# Nanobody substitutions against a Niabella DUF1801 protein

A lone aspartate stands out among the lysines and hydrophobic side chains of this site on a DUF1801 domain-containing protein from Niabella. The binder is a nanobody, numbered sequentially along its chain. All structures and binding effects here are computed, not measured.

Target sequence: MNTPTIEHFLASYSIPVQQHAALLRQVILRQLPGISEQLDLPAKMIAYSYGPGYAGLVCVLLPSKKGLKLGFNKGPEIPDPEGLLQGTAKTTRYVVIDNQDQITSPGIAKLLAAALEQYKKRRAHLKQS

Starting nanobody: EVQLVESGGGLVQPGGSLRLSCAASGRTDDIYLYGWFRQAPGKGRELVASIDTEDDDTYYPDSVEGRFTISRDNAKRMVYLQMNSLRAEDTAVYYCAARDGFFRIGGWGYWGQGTQVTVSS

Here is the predicted structure of the unmutated complex.
Amino acid sequence: MNTPTIEHFLASYSIPVQQHAALLRQVILRQLPGISEQLDLPAKMIAYSYGPGYAGLVCVLLPSKKGLKLGFNKGPEIPDPEGLLQGTAKTTRYVVIDNQDQITSPGIAKLLAAALEQYKKRRAHLKQS
Amino acid sequence: EVQLVESGGGLVQPGGSLRLSCAASGRTDDIYLYGWFRQAPGKGRELVASIDTEDDDTYYPDSVEGRFTISRDNAKRMVYLQMNSLRAEDTAVYYCAARDGFFRIGGWGYWGQGTQVTVSS
């Protein structure tokens, strides 16, 4: 057995990262009803998905020595009127998490809601095949 | 769209060292993670090292930690695996792999052809 708990995985990061991740996990699980939380050790991320595979992936937590990021699958497709999303990758975007107030802000909640709506659209499209 | 080509495998004595190279080409801008896997005869593939492309943060399983080091040269689009204190159990085909975006939870989308490492006296 070499799959640690999420808490054990996070314990190797700084105290601020652990605190921010713990709070953000609560926000994610509240805003995305029934979503699965899975650890991806090679990527050093916590993945949030509905069902197996890429089609269900909504967002990820990315801890590092520099801090914490909230990453979004299909990020360029997510409405972002407040300009919170960063990054230039083809399919992903992220928010840099600097403090606890940001985590509980309406902006993060709105992004999570928008990501859920994009997931619902993807799922509906797949059923049309 | 991404091609990976390994080199540097060979025969080495126990306690020896070997450096593997992986040349990446194609659309590498979206790659966020490179890794090295190995597969011994009759066994499944196992990850032995990974490195992200943002901060060069690394991950190693216990079996190789302290002996193997992954590194990158972004300008040359190269990924390396330095293997020290090699043991017979390290004998395997070694594969370079890459992930772009968050496309596969726990999965890897691009693979090289593999390079043989044999540790034998």

The aspartate is target Asp40, which precedes a short helix (Leu41 to Ala43) and Lys44. Target Val60 and Leu62 offer a hydrophobic strand surface. Each trial is compared with the reference, the best design so far, beginning with the starting nanobody. Substitutions are always in the binder.

Trial 1. Were the binder to take on lysine in place of Arg99, asparagine in place of Gly106 and tyrosine in place of Trp108, the predicted result would be a loss of binding. In the reference, CDR3 holds target Asp40 through an Arg99 salt bridge and a Gly106 backbone hydrogen bond, while Trp108 grazes target Pro42. The variant has no reliable pose, so its contacts cannot identify a cause.

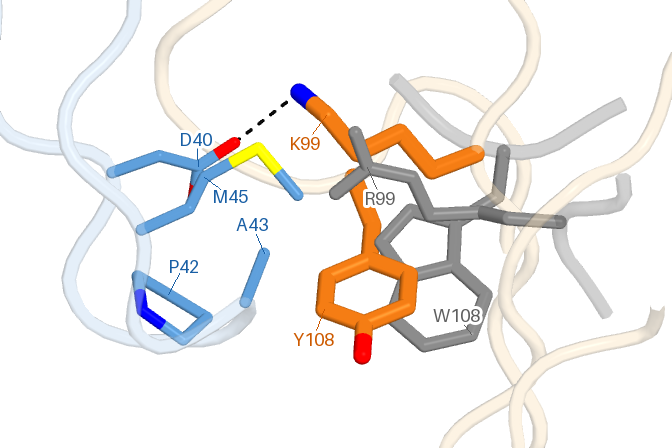
Lysine at 99 and tyrosine at 108 near target Asp40, Pro42, Ala43 and Met45, with old side chains gray, new ones orange and target residues blue. In every panel, a dashed line is a polar contact in that particular model; the text follows the consensus of the predictions, so the two can differ.

Trial 2. The computed effect of lysine in place of Arg99, asparagine in place of Gly106 and aspartate in place of Gly109 is about neutral. Lys99 gives up the salt bridge and only brushes target Met45, Asn106 keeps the backbone bond to target Asp40, and position 109 stays clear of the target. Binder Phe102 leaves target Met45, but new contacts from binder Asp30 to target Ala89 and binder Asp55 to target Ser64 and Lys65 may compensate. The reference stands.

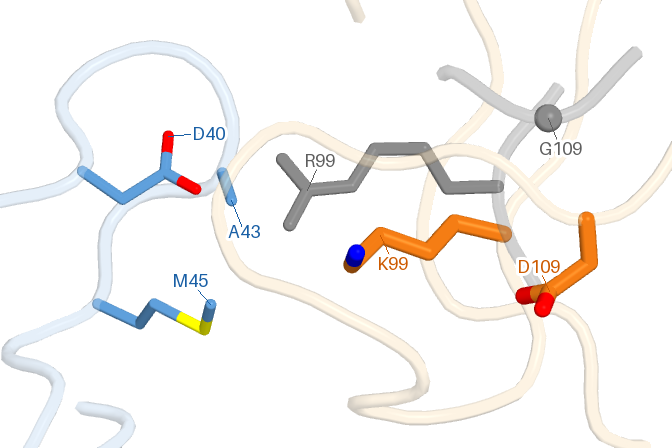
Lysine at 99 and aspartate at 109, with target Asp40, Ala43 and Met45.

Trial 3. With valine in place of both Asp55 and Thr58, the predicted grip on the target loosens. These CDR2 residues supply a salt bridge to target Lys66 and a backbone hydrogen bond to target Lys44, respectively. Valine retains a backbone but cannot pair with a charge, so the missing acid is a plausible cause, though the variant's placement is uncertain.

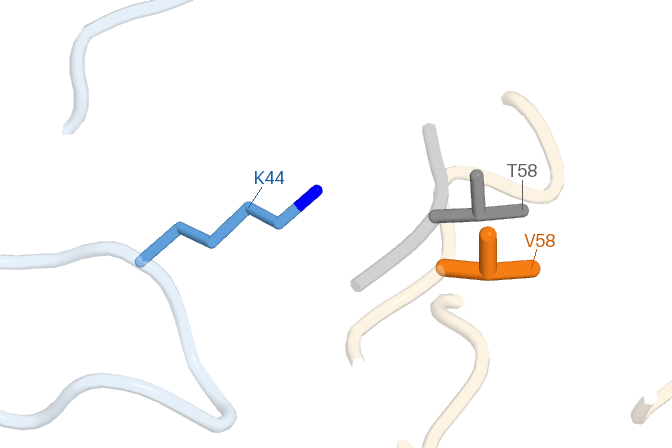
Valine at 58 with target Lys44.

Trial 4. According to the structural model, phenylalanine in place of Tyr32, glutamate in place of Arg99 and serine in place of Phe103 decrease binding. In the reference, Tyr32 rests on target Ala43 and Phe103 on target Tyr54. No dependable pose emerges, but glutamate would put a negative charge where arginine pairs with target Asp40, probably turning attraction into repulsion.

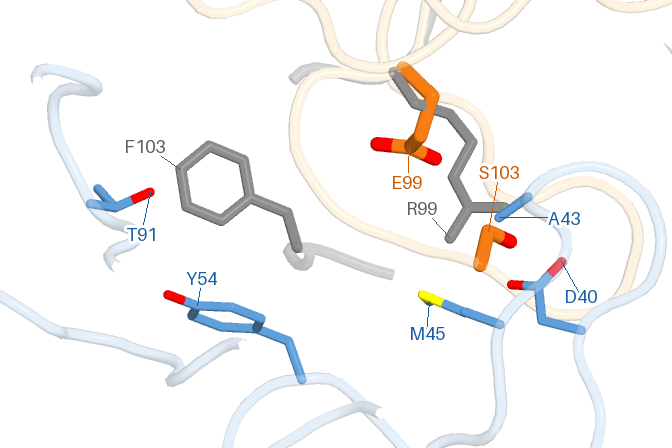
Serine at 103 and glutamate at 99 laid onto the reference pose, with target Asp40, Met45 and Tyr54.

Trial 5. When isoleucine in place of Leu33, glutamate in place of Asp57 and leucine in place of Phe102 enter the reference, predicted binding declines. Leu33 in CDR1 lies on target Pro42 and Ala43, Asp57 pairs with target Lys44, and Phe102 covers target Met45, Val60, Leu62 and Thr92. Each substitution preserves charge or hydrophobicity, yet the complex becomes uncertain, suggesting that shape matters at one or more of these positions.

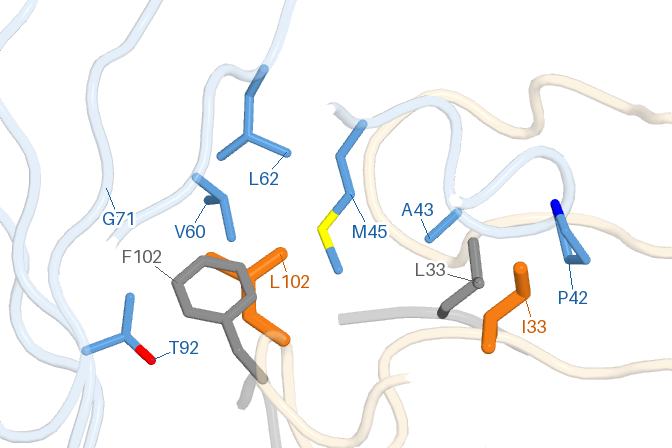
Leucine at 102 and isoleucine at 33, with target Pro42, Ala43, Val60 and Leu62.

Trial 6. Were the binder to carry aspartate in place of Ser50, proline in place of Asp55 and arginine in place of Trp108, the expected result would be weaker binding. Ser50 donates a hydrogen bond to the backbone of target Pro42, which a charged aspartate side chain cannot do. Proline removes the partner of target Lys66, and arginine adds charge where tryptophan skims Pro42. Without a trustworthy pose, these explanations remain inferences.

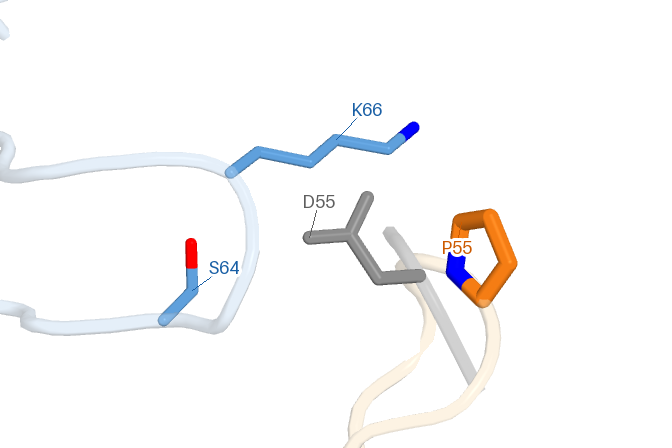
Proline at 55 laid onto the reference pose, with target Ser64 and Lys66.

Trial 7. The predicted effect of isoleucine in place of Leu33 and serine in place of Tyr59 is detrimental. Both original residues lean on the target's short helix, with Tyr59 against Leu41. The variant finds no clear position on the target, perhaps because serine is too small to cover that leucine, although isoleucine's different branching may contribute.

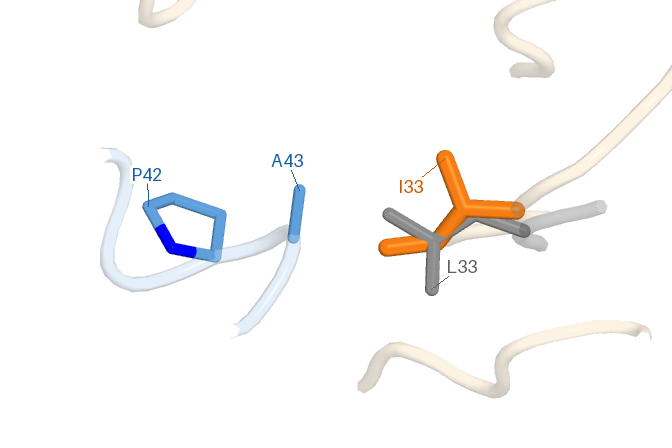
Isoleucine at 33 with target Pro42 and Ala43.

Trial 8. With isoleucine in place of Leu33 and aspartate in place of both Tyr59 and Phe102, the modelled grip loosens. The two rings normally cover target Leu41 and the patch around target Val60 and Leu62. The new pose is unreliable, but burying carboxylates against such surfaces would cost them their water without supplying a partner.

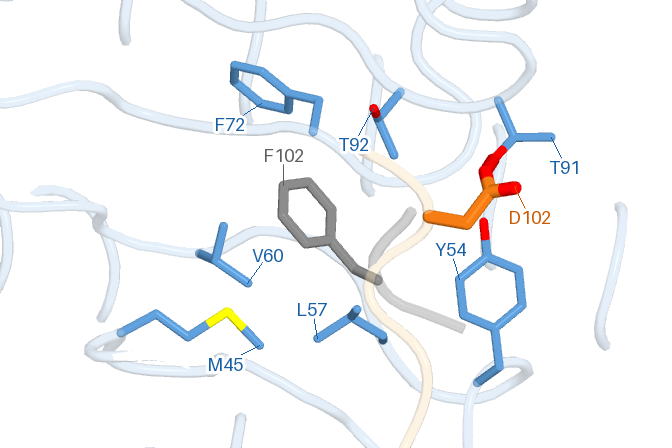
Aspartate at 102 with target Met45, Leu57, Val60 and Thr92.

Trial 9. In the model, aspartate in place of Tyr59, tyrosine in place of Phe102 and methionine in place of Phe103 reduce binding. They alter the rings touching target Leu41, the Val60 patch and Tyr54, respectively, and leave the pose unresolved. Tyrosine's hydroxyl may suit the hydrophobic patch poorly, but the charge at 59 could equally account for the loss.

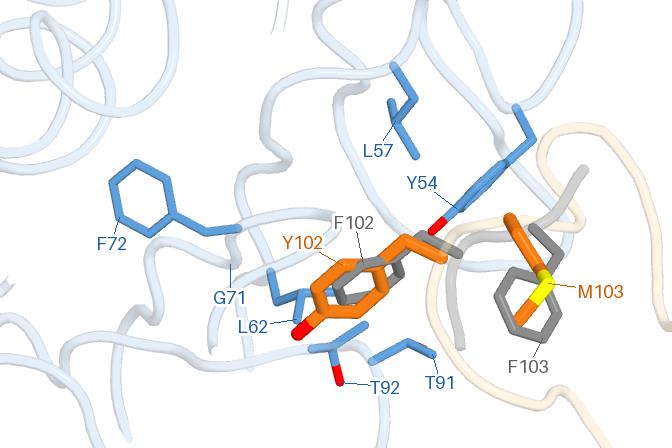
Tyrosine at 102 and methionine at 103, with target Tyr54, Leu57, Leu62 and Thr92.

Trial 10. When the reference receives phenylalanine in place of both Leu33 and Tyr59, and tyrosine in place of Phe102, computed binding falls. A ring remains available for target Leu41, yet no credible pose results. Extra bulk against target Pro42 and Ala43 or the hydroxyl at 102 might be responsible, and the hydroxyl lost at 59 cannot be excluded.

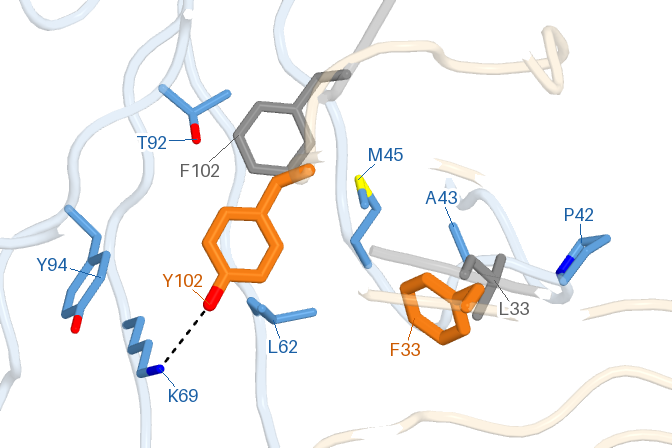
Tyrosine at 102 and phenylalanine at 33, with target Pro42, Ala43, Met45 and Leu62.

Trial 11. Were the binder given arginine in place of Glu54, alanine in place of Tyr59 and leucine in place of Gly106, it would be predicted to bind less well. The variant cannot be placed with confidence. Arginine would face a like charge where Glu54 bridges to target Lys69, alanine would uncover target Leu41, and leucine might crowd the backbone bond to target Asp40.

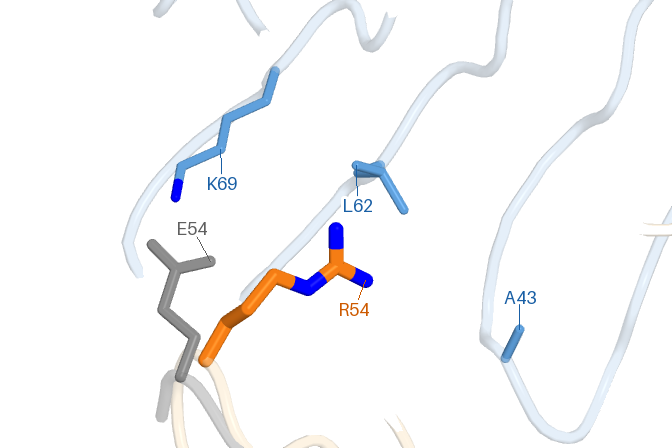
Arginine at 54 laid onto the reference pose, with target Ala43, Leu62 and Lys69.

Trial 12. The modelled effect of threonine in place of both Leu33 and Phe103, with lysine in place of Arg104, is favorable. Thr33 only grazes target Pro42 and Ala43, Thr103 still meets target Tyr54, and the faint contact at 104 moves from target Tyr54 to Asp40. Binder Ile105 leaves target Ala47 and Leu57. Binder Asp30 and Asp55 gain the same contacts as in the neutral trial 2, so contacts alone do not explain the improvement. This variant becomes the reference.

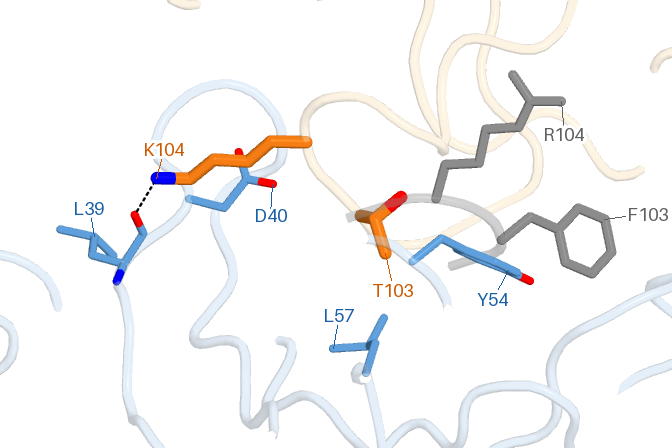
Threonine at 103 and lysine at 104, with the old binder laid onto the new pose beside target Asp40, Tyr54 and Leu57.

Trial 13. With lysine in place of both Arg99 and Thr103, the predicted grip tightens greatly. Lys99 keeps the salt bridge to target Asp40 and adds packing on target Ala43, while Lys103 lies against target Tyr54, as its long hydrocarbon stem allows. Binder Tyr32 gains a hydrogen bond to target Thr92, and binder Thr33 settles on Ala43. Lys99 brought no gain in trials 1 and 2, so either its value depends on its neighbors or Lys103 drives the change. Both are carried forward.

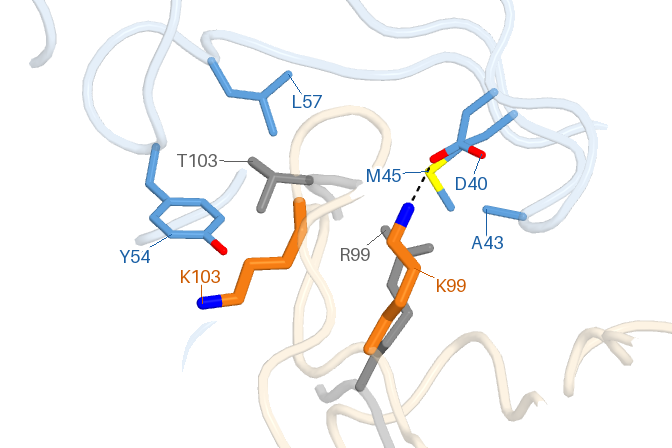
Lysines at 99 and 103, with target Asp40, Ala43, Met45 and Tyr54.

Trial 14. According to the model, tryptophan in place of Glu54, phenylalanine in place of Ile105 and leucine in place of Gly107 decrease binding sharply. In the reference, Glu54 touches target Leu62 and pairs with Lys69, Ile105 rests on target Gln38 and Asp40, and Gly107 makes no lasting contact. No convincing pose survives, possibly because the salt bridge is gone or the added bulk distorts CDR3. The reference is kept.

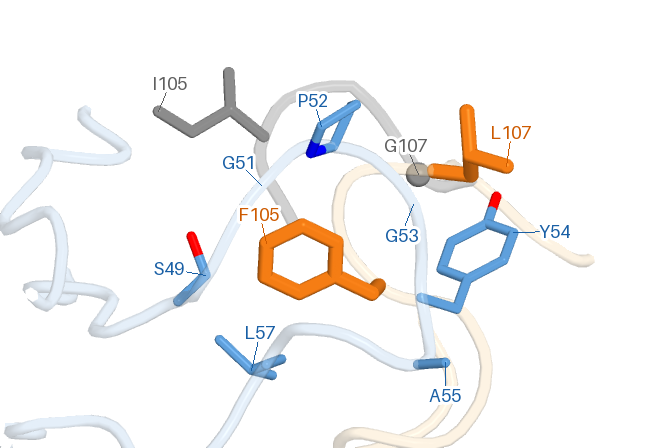
Phenylalanine at 105 and leucine at 107 laid onto the reference pose, with target Ser49, Pro52, Tyr54 and Leu57.

Trial 15. When valine in place of both Asp52 and Ile105 and tyrosine in place of Trp108 are introduced, predicted binding improves. Val52 keeps contact with target Lys44 and adds Ala43, whose methyl group may prefer a nonpolar neighbor. Val105 retains target Asp40 but drops Gln38, and position 108 stays off the target. Binder Glu54 gains a backbone hydrogen bond to target Lys66. Against this, binder Arg27 nears the like charge of target Lys90, and binder Thr33 and Phe102 leave target Ala43 and Met45, respectively. All three substitutions pass into the reference, with none isolated as the cause.

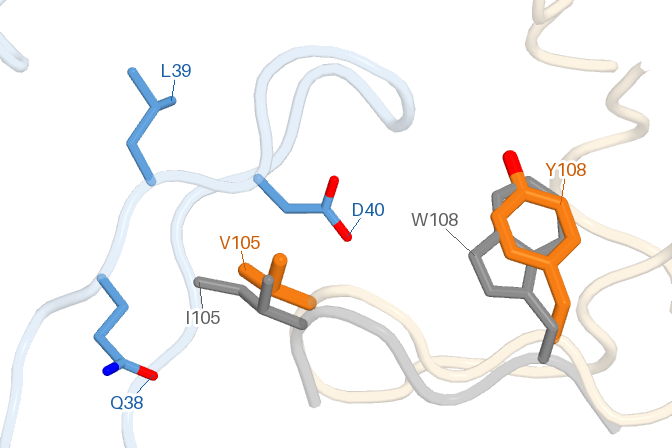
Valine at 105 and tyrosine at 108, with target Gln38, Leu39 and Asp40.

Trial 16. Were the binder to take on isoleucine in place of Tyr32, arginine in place of Lys104 and aspartate in place of Gly109, the computed result would be better binding. Position 32 trades packing on target Leu62 for a slight touch on Met45. By now Lys104 hydrogen-bonds to target Ser49 and Gly51, whereas Arg104 only skims target Asp40, Met45 and Leu57. Asp109 makes no steady contact, and binder Lys103 and Asp55 lose packing on target Tyr54 and Lys65, respectively. The gain may come from CDR1, where Asp29 and Asp30 engage target Ala89 and Lys90 and Arg27 no longer crowds that lysine's charge. The substitutions are kept.

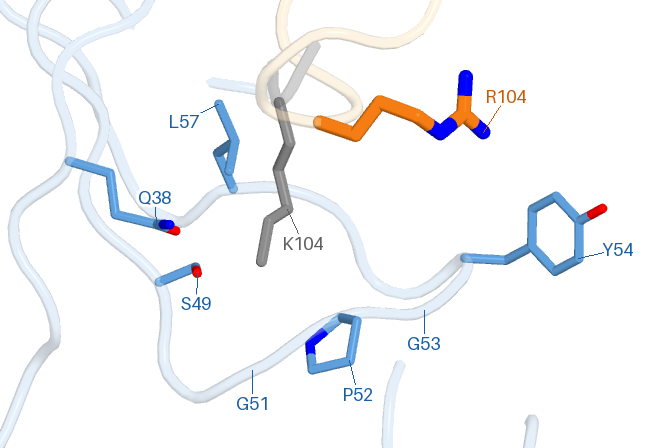
Arginine at 104 with target Ser49, Gly51, Pro52, Tyr54 and Leu57.

The trial 16 variant is the best overall, with a confidently modelled interface and predicted binding far above the start. It carries Ile32, Thr33, Val52, Lys99, Lys103, Val105, Tyr108 and Asp109, with position 104 back to arginine.

Final nanobody: EVQLVESGGGLVQPGGSLRLSCAASGRTDDIITYGWFRQAPGKGRELVASIVTEDDDTYYPDSVEGRFTISRDNAKRMVYLQMNSLRAEDTAVYYCAAKDGFKRVGGYDYWGQGTQVTVSS

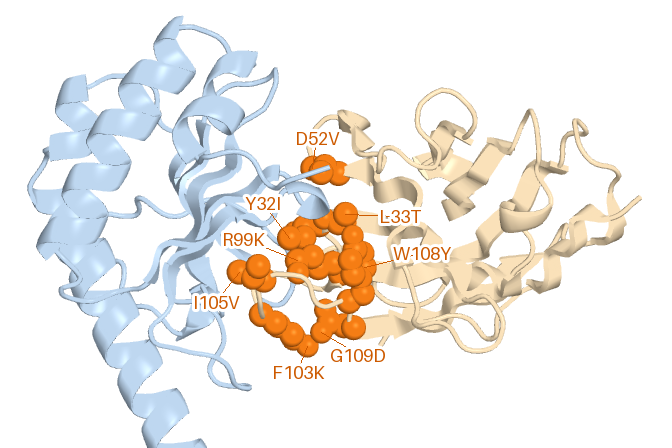
The final complex, with the target pale blue, the binder pale orange and side chains that differ from the start as orange spheres.

The predictions favor a binder that answers target Asp40 with a positive charge at 99 and a backbone hydrogen bond from 106, with a modest hydrophobic residue such as Val105 alongside. On the target's short helix they favor Tyr59 over Leu41, Ser50 bonding to the Pro42 backbone, and Val52 against Ala43. Phenylalanine at 102 suits the patch formed by target Val60, Leu62, Gly71, Phe72, Asn73 and Thr92. Around the edge, acids are preferred: binder Asp57 for target Lys44, Glu54 for Lys69, Asp55 for the Ser64–Lys65 loop, and Asp29 and Asp30 for the stretch from Ala89 to Thr92. Binder positions 32, 33, 103, 104, 108 and 109 leave more room for variation.

The same predictions argue against an acid at 99, removing the CDR2 acids that face target lysines, enlarging positions 105 and 107, and replacing Tyr59 or Phe102, even with similar rings. Because every trial changes several residues, these preferences are inferred from combinations.